A tyrosine on one strand of the target, a pyridoxamine 5'-phosphate oxidase family protein from Isoptericola, meets three side chains from helix 2 of the starting minibinder. Nearby, a binder loop reaches a cluster of target histidines, and binder helix 4 lies along a largely hydrophobic surface.

Target sequence: MTVPPQGPPPPADPDLVADARRVLTAVRYLVLATVDADGAPHASPVFFTQAGRDLYWVSNPRAHHSRNVATEPRVDAVVFDSTRAIGAGEAVYVTGRARQVPDDELAERCAAAYADPRGLSPFTPAELSGESDLRLYVLTVDEWFLHAPGSHPTRGGGTDRRLYVDLP

Starting binder, 77 residues: GIVAKMREVFDEYVNGDPSFDNFLKADSVAEEYAKEVKKGNVSEEEKKEAKELLRAGIKVSEEMDYSSSVLQMVLKI

Predicted complex (target, then binder):
């Protein structure tokens, strides 16, 4: 099995972090990739917020993607801005582990998740526990990658790449 | 007004085609509705209808494994 061409970022491109942050701020949904118990892939769009290396969303624990995460926490995600011209699309790819936030962490994690609620009313810990149908989920990011089209003058090198980004 | 627009979008999403495009339109018009409530531009009778629309949309979003969280955030206002 060959490893996809995914090299270190080209030297002297200081804007990778800034570009990744811009995409993560501008795009309101991520597509979460989970696996079923039999190994089949499943893709689910979720509305997310970010605090540092954590991506948060709210879902019913009986949702397909929630059930998948409960048995296999390793996930992928993509934050993709498709509104740009053909060939100029921007994306941040993420690998990491997702889980339901347990009740004893909710106060702290809701505060982090909704420090910037993106213009909507935040959920409270009470709304995400007990008799509620909803729970808070967190993806703790292991790796971030920025899409680089092959035509990009400094990043591309003639073929599309996913460039590793060291987001703090 | 905004609730009449919301009714049209949610009718298509709930009773017509629960496509991803219509999911995004439902989330978008719900956010617009929330902004109008904040401005004081929505009557209590209109809010009552809007909440019924939101509950129906939430059910469809969950059945389709789309995120229902935007509609849930709007429902609580």
């Amino acid at each position: 099995m060959t490893v996809p061409p995914q090299g270190p970022p080209p030297p002297a491109d200081p804007d990778l972090v800034a570009d990744a942050r811009r995409v993560l701020t501008a795009v309101r949904y991520l597509v979460l990739a989970t696996v079923d118990a039999d190994g089949a892939p499943h893709a689910s769009p979720v509305f997310f917020t970010q605090a540092g290396r954590d991506l948060y969303w709210v879902s019913n624990p009986r949702a397909h993607h929630s059930r998948n995460v409960a048995t296999e926490p390793r996930v992928d995600a993509v934050v993709f801005d498709s509104t740009r011209a053909i060939g100029a699309g921007e994306a941040v790819y993420v690998t990491g582990r997702a889980r339901q936030v347990p009740d004893d962490e909710l106060a702290e994690r809701c505060a982090a998740a909704y420090a910037d609620p993106r213009g909507l009313s935040p959920f409270t810990p009470a709304e995400l526990s007990g008799e509620s149908d909803l729970r808070l989920y967190v993806l703790t990011v292991d790796e971030w990658f920025l899409h680089a089209p092959g035509s990009h003058p400094t990043r591309g090198g003639g073929t599309d790449r996913r460039l590793y980004v060291d987001l703090p | 007004g905004i609730v009449a627009k919301m009714r049209e979008v949610f009718d298509e999403y709930v009773n017509g085609d629960p496509s991803f495009d219509n999911f995004l339109k439902a989330d978008s018009v719900a956010e617009e509705y929330a902004k109008e409530v904040k401005k004081g531009n929505v009557s209590e009778e209109e809010k009552k209808e809007a909440k019924e629309l939101l509950r129906a949309g939430i059910k469809v979003s969950e059945e389709m494994d789309y995120s229902s969280s935007v509609l849930q955030m709007v429902l609580k206002i």

All structures and binding effects here are computed estimates that await experimental confirmation. Each step mutates the reference, meaning the best binder so far.

## Step 1

D27N+D65N+K76R changes three charged binder residues. Asp27 hydrogen-bonds to target Tyr29, Asp65 to target His42, Ser44, His65 and the His64 backbone, and Lys76 forms a salt bridge with target Glu127. Computed binding drops sharply, and no reliable pose emerges. Losing negative charge beside the histidines may matter, but the three effects cannot be separated.

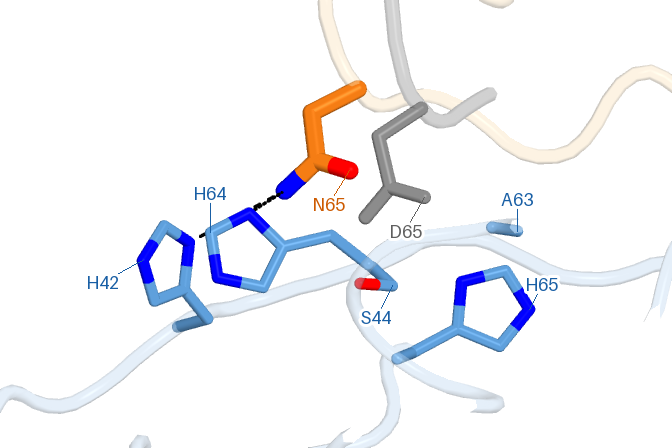
D65N near target His42, Ser44 and His65, with the old side chain gray, the new one orange and target residues blue. In every panel, a dashed line is a polar contact in that particular model; the text goes by what most predictions agree on, which may be fewer bonds.

## Step 2

D65M+Q72W replaces the hydrogen-bonding Asp65 and Gln72, which rests on target Phe123 and Leu134. The variant is predicted to bind worse. Trp72 keeps both partners, but Met65 touches only target Ala63, and the binder loop loses its contacts with target Pro45. Methionine probably cannot anchor the loop at this polar patch.

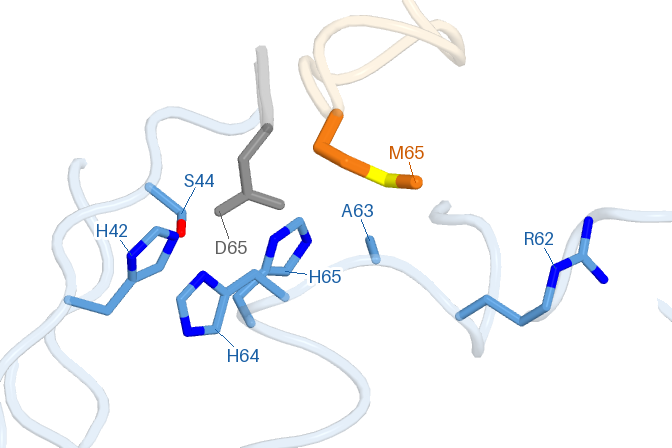
D65M beside target His42, Ser44, Ala63 and His65.

## Step 3

In Y66W+S69M+K76I, the original Tyr66 touches target Pro45, Ser69 touches target Val58, and Lys76 pairs with target Glu127. The result is far inferior by the score, with no dependable placement. Added bulk and the forfeited salt bridge are both plausible causes.

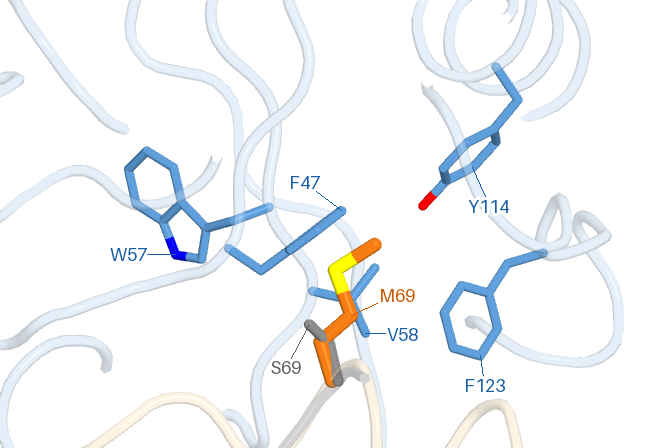
S69M among target Phe47, Val58, Tyr114 and Phe123.

## Step 4

E62Q+D65Q neutralizes Glu62, which grazes target Asn60, and Asp65 at the target histidines. Computed binding goes down. Gln62 has no lasting contact, Gln65 only brushes target His64, and the loop loses target Pro45 and Val46. A longer, neutral amide appears unable to reproduce the aspartate's hydrogen bonds.

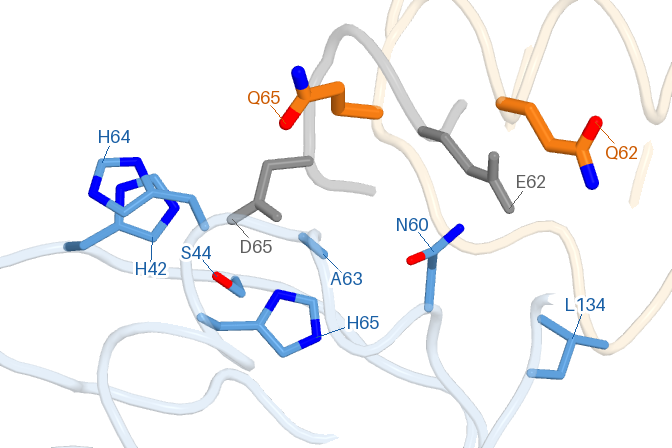
E62Q+D65Q with target His42, Asn60, His64 and His65.

## Step 5

F20M+Q72H changes Phe20, against target Pro45, and Gln72, against target Phe123 and Leu134. The pair is predicted to stabilize the complex and enters the reference. Both new residues keep those partners. Binder Ser67 gains a hydrogen bond to the target Phe47 backbone, while helix 4 loses some packing. A subtle improvement in fit is possible, though neither mutation can be credited alone.

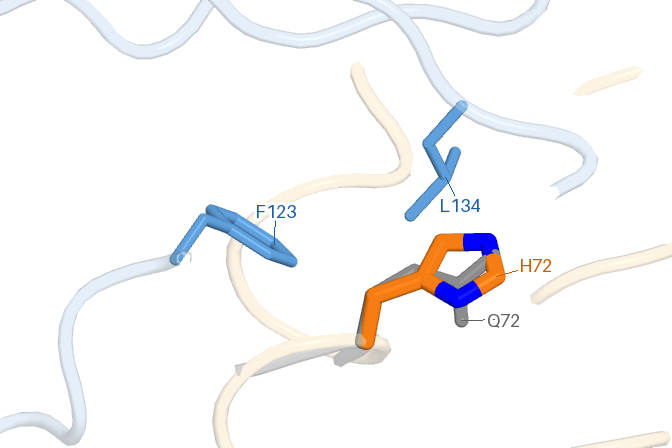
Q72H beside target Phe123 and Leu134.

## Step 6

Y66K+H72G removes the binder rings lying on target Pro45 and on Phe123 and Leu134, respectively. This design is predicted to bind much worse. Lys66 still reaches Pro45, but Gly72 scarcely meets Phe123. Glycine probably costs both packing and helix stability.

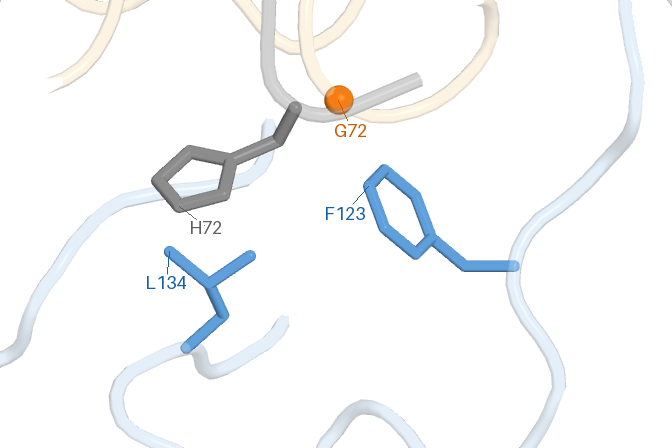
H72G beside target Phe123 and Leu134.

## Step 7

D65K+M73K replaces Asp65 at the histidines and Met73, which nestles against target Phe47, Leu120 and Phe123. Computed binding falls steeply, leaving the pose uncertain. One lysine reverses the loop's charge and the other would face hydrophobic residues, so either could be responsible.

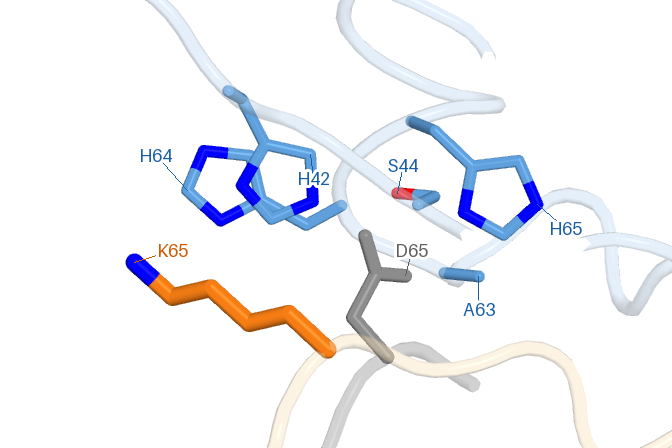
D65K near target His42, Ser44, His64 and His65.

## Step 8

Y66F+H72I puts nonpolar residues in place of Tyr66, on target Pro45, and His72, on target Phe123 and Leu134. It is inferior to the reference by the score. Those contacts survive, but binder Ser69 loses target Val58 and binder Met73 loses target Phe47, suggesting that helix 4 sits differently.

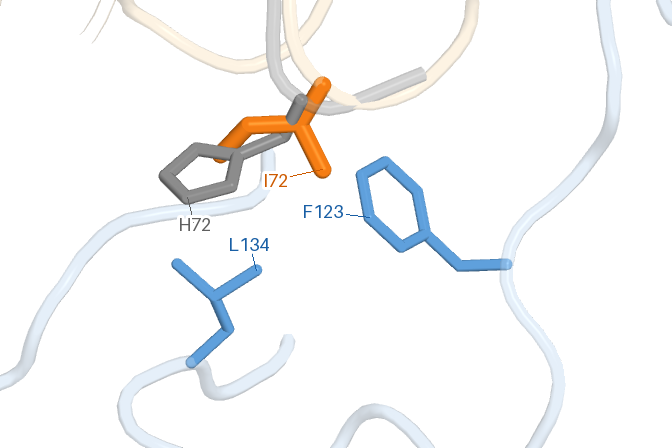
H72I beside target Phe123 and Leu134.

## Step 9

F23A+L24W alters two binder residues that both press against target Tyr29. The mutations are predicted to destabilize the complex greatly. Trp24 retains the contact and Ala23 does not, while binder Asp65 loses hydrogen bonds to target Ser44 and His65. Redistributing bulk around the tyrosine may shift the binder enough to disturb its loop.

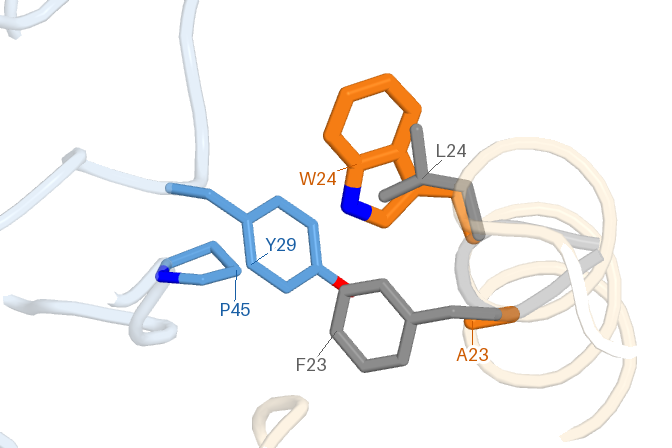
F23A+L24W with target Tyr29 and Pro45.

## Step 10

L24R+Y66R+H72N changes Leu24 on target Tyr29, Tyr66 on target Pro45, and His72 on target Phe123 and Leu134. Computed binding declines. Arg66 and Asn72 hold their partners, but Arg24 only skims Tyr29, and binder Met73 leaves target Phe47. Poorer hydrophobic packing is a likely contributor.

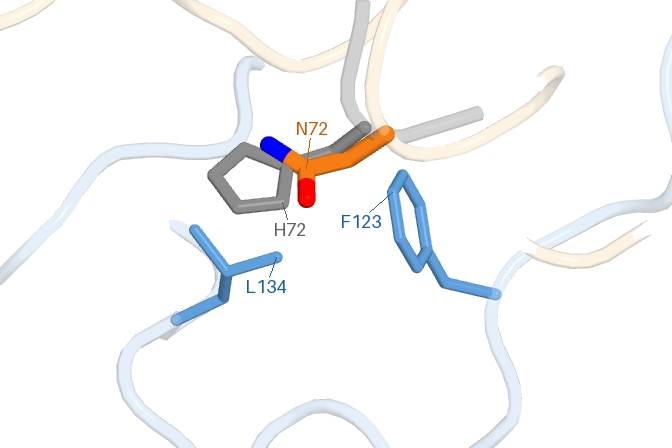
H72N beside target Phe123 and Leu134.

## Step 11

D65V+V70Y replaces Asp65, bonded to the target histidines and Ser44, and Val70, which touches target Phe47. The variant is predicted to bind far worse and cannot be placed reliably. Valine offers no side-chain hydrogen bonds, and tyrosine may be too large for position 70.

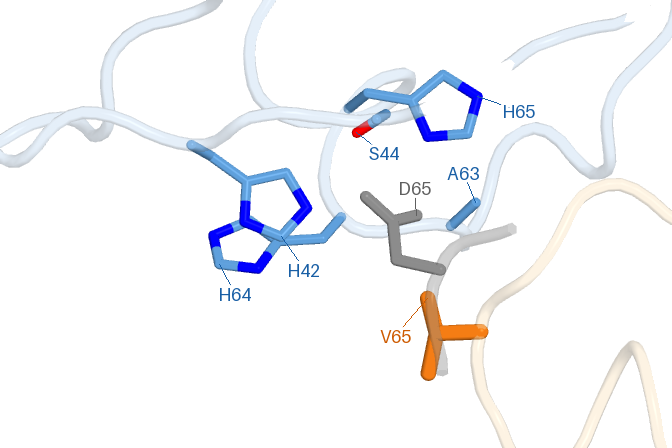
D65V near target His42, Ser44, His64 and His65.

## Step 12

E8K+S67D+H72R involves Glu8, which has no steady target partner, Ser67, which runs along target Pro45, Val46 and Phe47, and His72 on target Phe123 and Leu134. By the score, the result is inferior. Arg72 adds a salt bridge to target Asp133, but Asp67 loses the backbone hydrogen bond to Pro45, and binder Asp65 releases target His42 and Ser44. A second carboxylate may distort the loop.

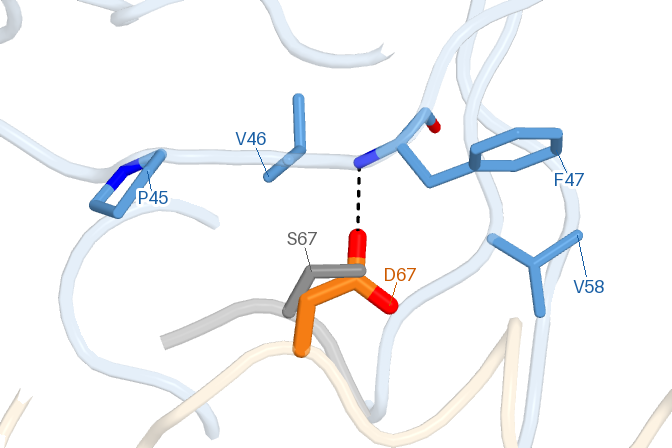
S67D along target Pro45, Val46, Phe47 and Val58.

## Step 13

F23L+S61I+V70L changes Phe23 on target Tyr29, Ser61 with no steady contact, and Val70 on target Phe47. Computed binding goes up, and all three mutations are carried forward. The leucines keep those partners, while Ile61 stays unengaged. Binder Met20 moves from target Pro45 to Tyr29, binder Asp27 adds packing there, and binder Glu31 gains a salt bridge to target Arg118. Helix 2 may be seated better, outweighing some lost contacts with Phe47.

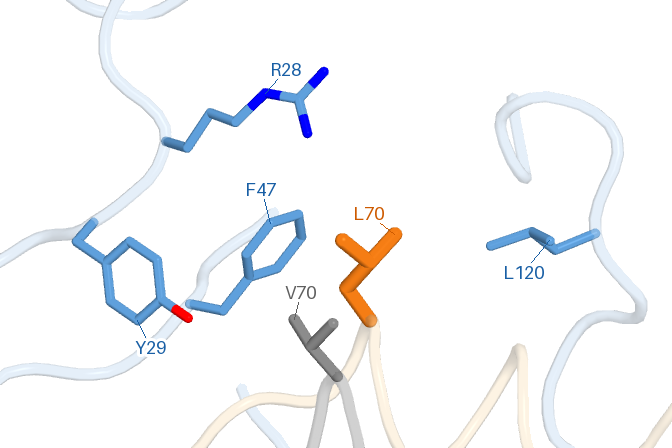
V70L among target Tyr29, Phe47 and Leu120.

## Step 14

K5E+V14I alters two helix 1 residues without lasting target contacts. Computed binding is essentially unchanged, so the reference stays. Neither replacement engages the target, which probably explains the indifference.

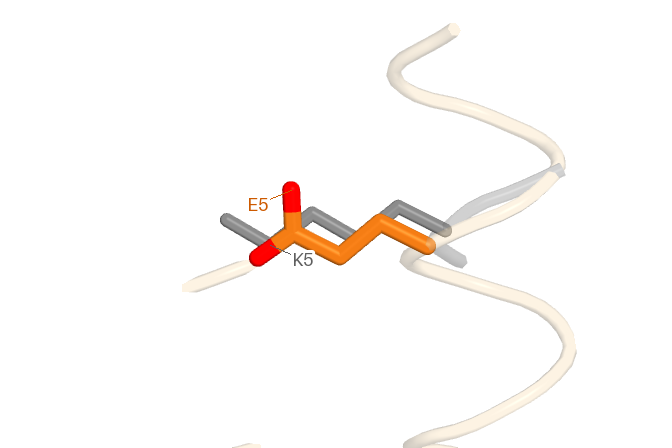
K5E, with no target residue near enough to draw.

## Step 15

D65A+S68I+S69M replaces Asp65 at the histidines, Ser68, now hydrogen-bonded to target Tyr29, and Ser69, against target Val58 and Phe123. The combination is predicted to destabilize the complex severely, and no trustworthy pose remains. Lost hydrogen bonds and crowding at position 69 could both contribute.

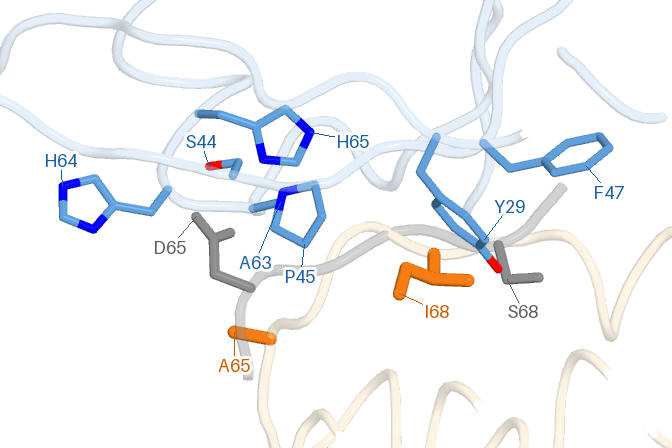
D65A+S68I with target Tyr29, Ser44, Pro45 and His65.

## Step 16

L24A+S69T shortens Leu24, on target Tyr29, and enlarges Ser69, on target Val58 and Phe123. This binder is predicted to bind worse. Thr69 adds hydrogen bonds to the backbone of target Phe47 and Val58 and touches Tyr114, but Ala24 no longer reaches Tyr29. That loss may outweigh the gains, although threonine is untested alone.

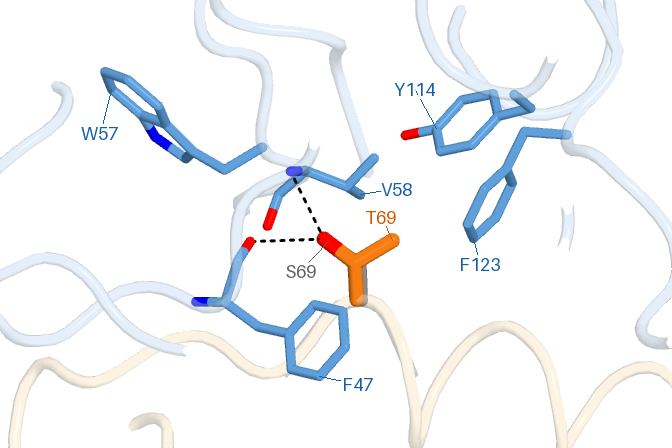
S69T among target Phe47, Val58, Tyr114 and Phe123.

## Step 17

A4E+Y13F changes two helix 1 residues, neither in steady contact with the target. The variant is superior by the score and becomes the reference. Glu4 and Phe13 also stay off the interface, while binder Met20 regains target Pro45 and binder Asp65 loses packing against target His42. These contacts do not clearly explain the gain.

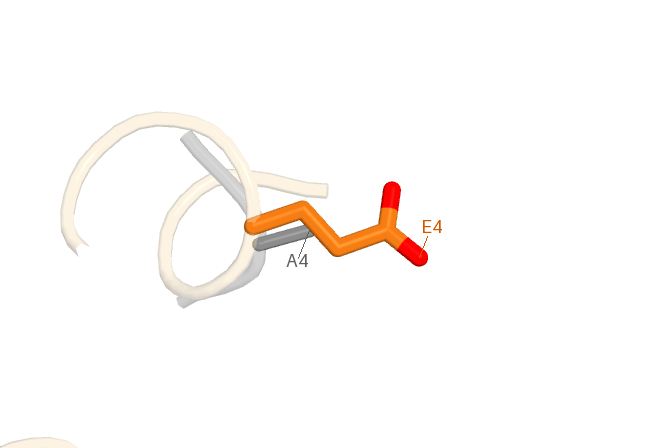
A4E, with no target residue near enough to draw.

## Step 18

D27L+S67E replaces Asp27, hydrogen-bonded to target Tyr29, and Ser67, now bonded to target Ser59 and the backbone of Pro45, Phe47 and Val58. Computed binding goes down markedly. Leu27 merely touches Tyr29, which binder Met20, Leu23 and Leu24 all lose, and Glu67 keeps only a contact with target Val46. Glutamate is probably too long here, and leucine cannot supply the bond to Tyr29.

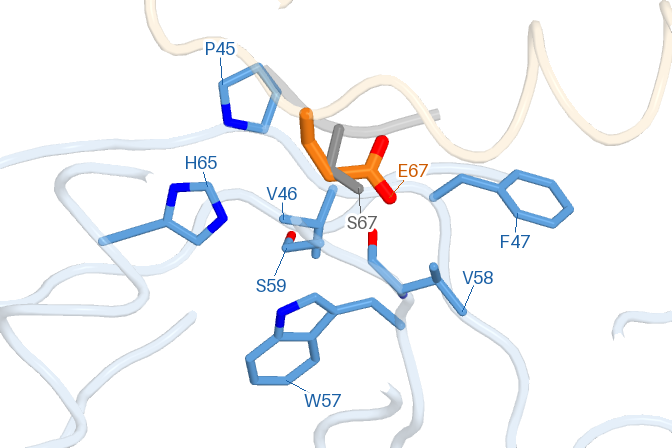
S67E along target Pro45, Val46, Phe47, Val58 and Ser59.

## What the predictions favor

The best design comes from step 17, carries A4E+Y13F+F20M+F23L+S61I+V70L+Q72H, and is predicted to bind far better than the start, with a confidently modelled interface.

Final sequence: GIVEKMREVFDEFVNGDPSMDNLLKADSVAEEYAKEVKKGNVSEEEKKEAKELLRAGIKVIEEMDYSSSLLHMVLKI

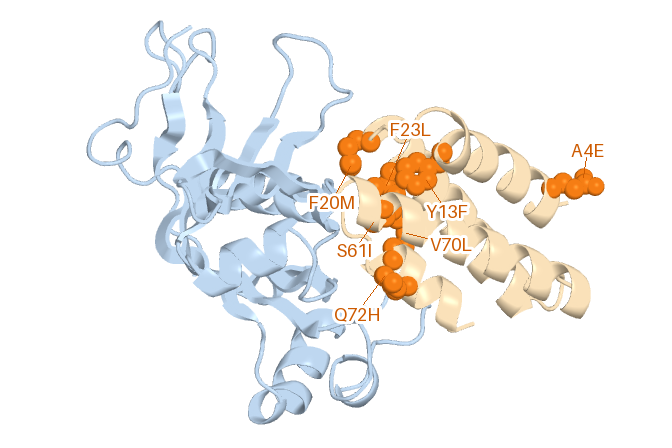
The final complex, with the target pale blue, the binder pale orange and side chains that differ from the start as orange spheres.

Because mutations always come in groups, preferences at single positions are inferences. In the binder loop, the predictions favor short polar residues: Asp65 for the target histidines and Ser44, Ser67 along the target strands, and Ser68 toward target Tyr29. Binder Tyr66 covers target Pro45.

On helix 2, they favor medium-sized hydrophobic residues at 20, 23 and 24 around target Tyr29, with Asp27 hydrogen-bonding to it and Glu31 pairing with target Arg28 and Arg118. On helix 4, they favor a small Ser69, Leu70 on target Phe47, His72 and Met73 against target Phe123, and Lys76 opposite target Glu127.

Designs fare worse in the predictions when they replace Asp65, put an acid at 67, trim 23 or 24 to alanine, or carry methionine at 69, glycine at 72 or lysine at 73.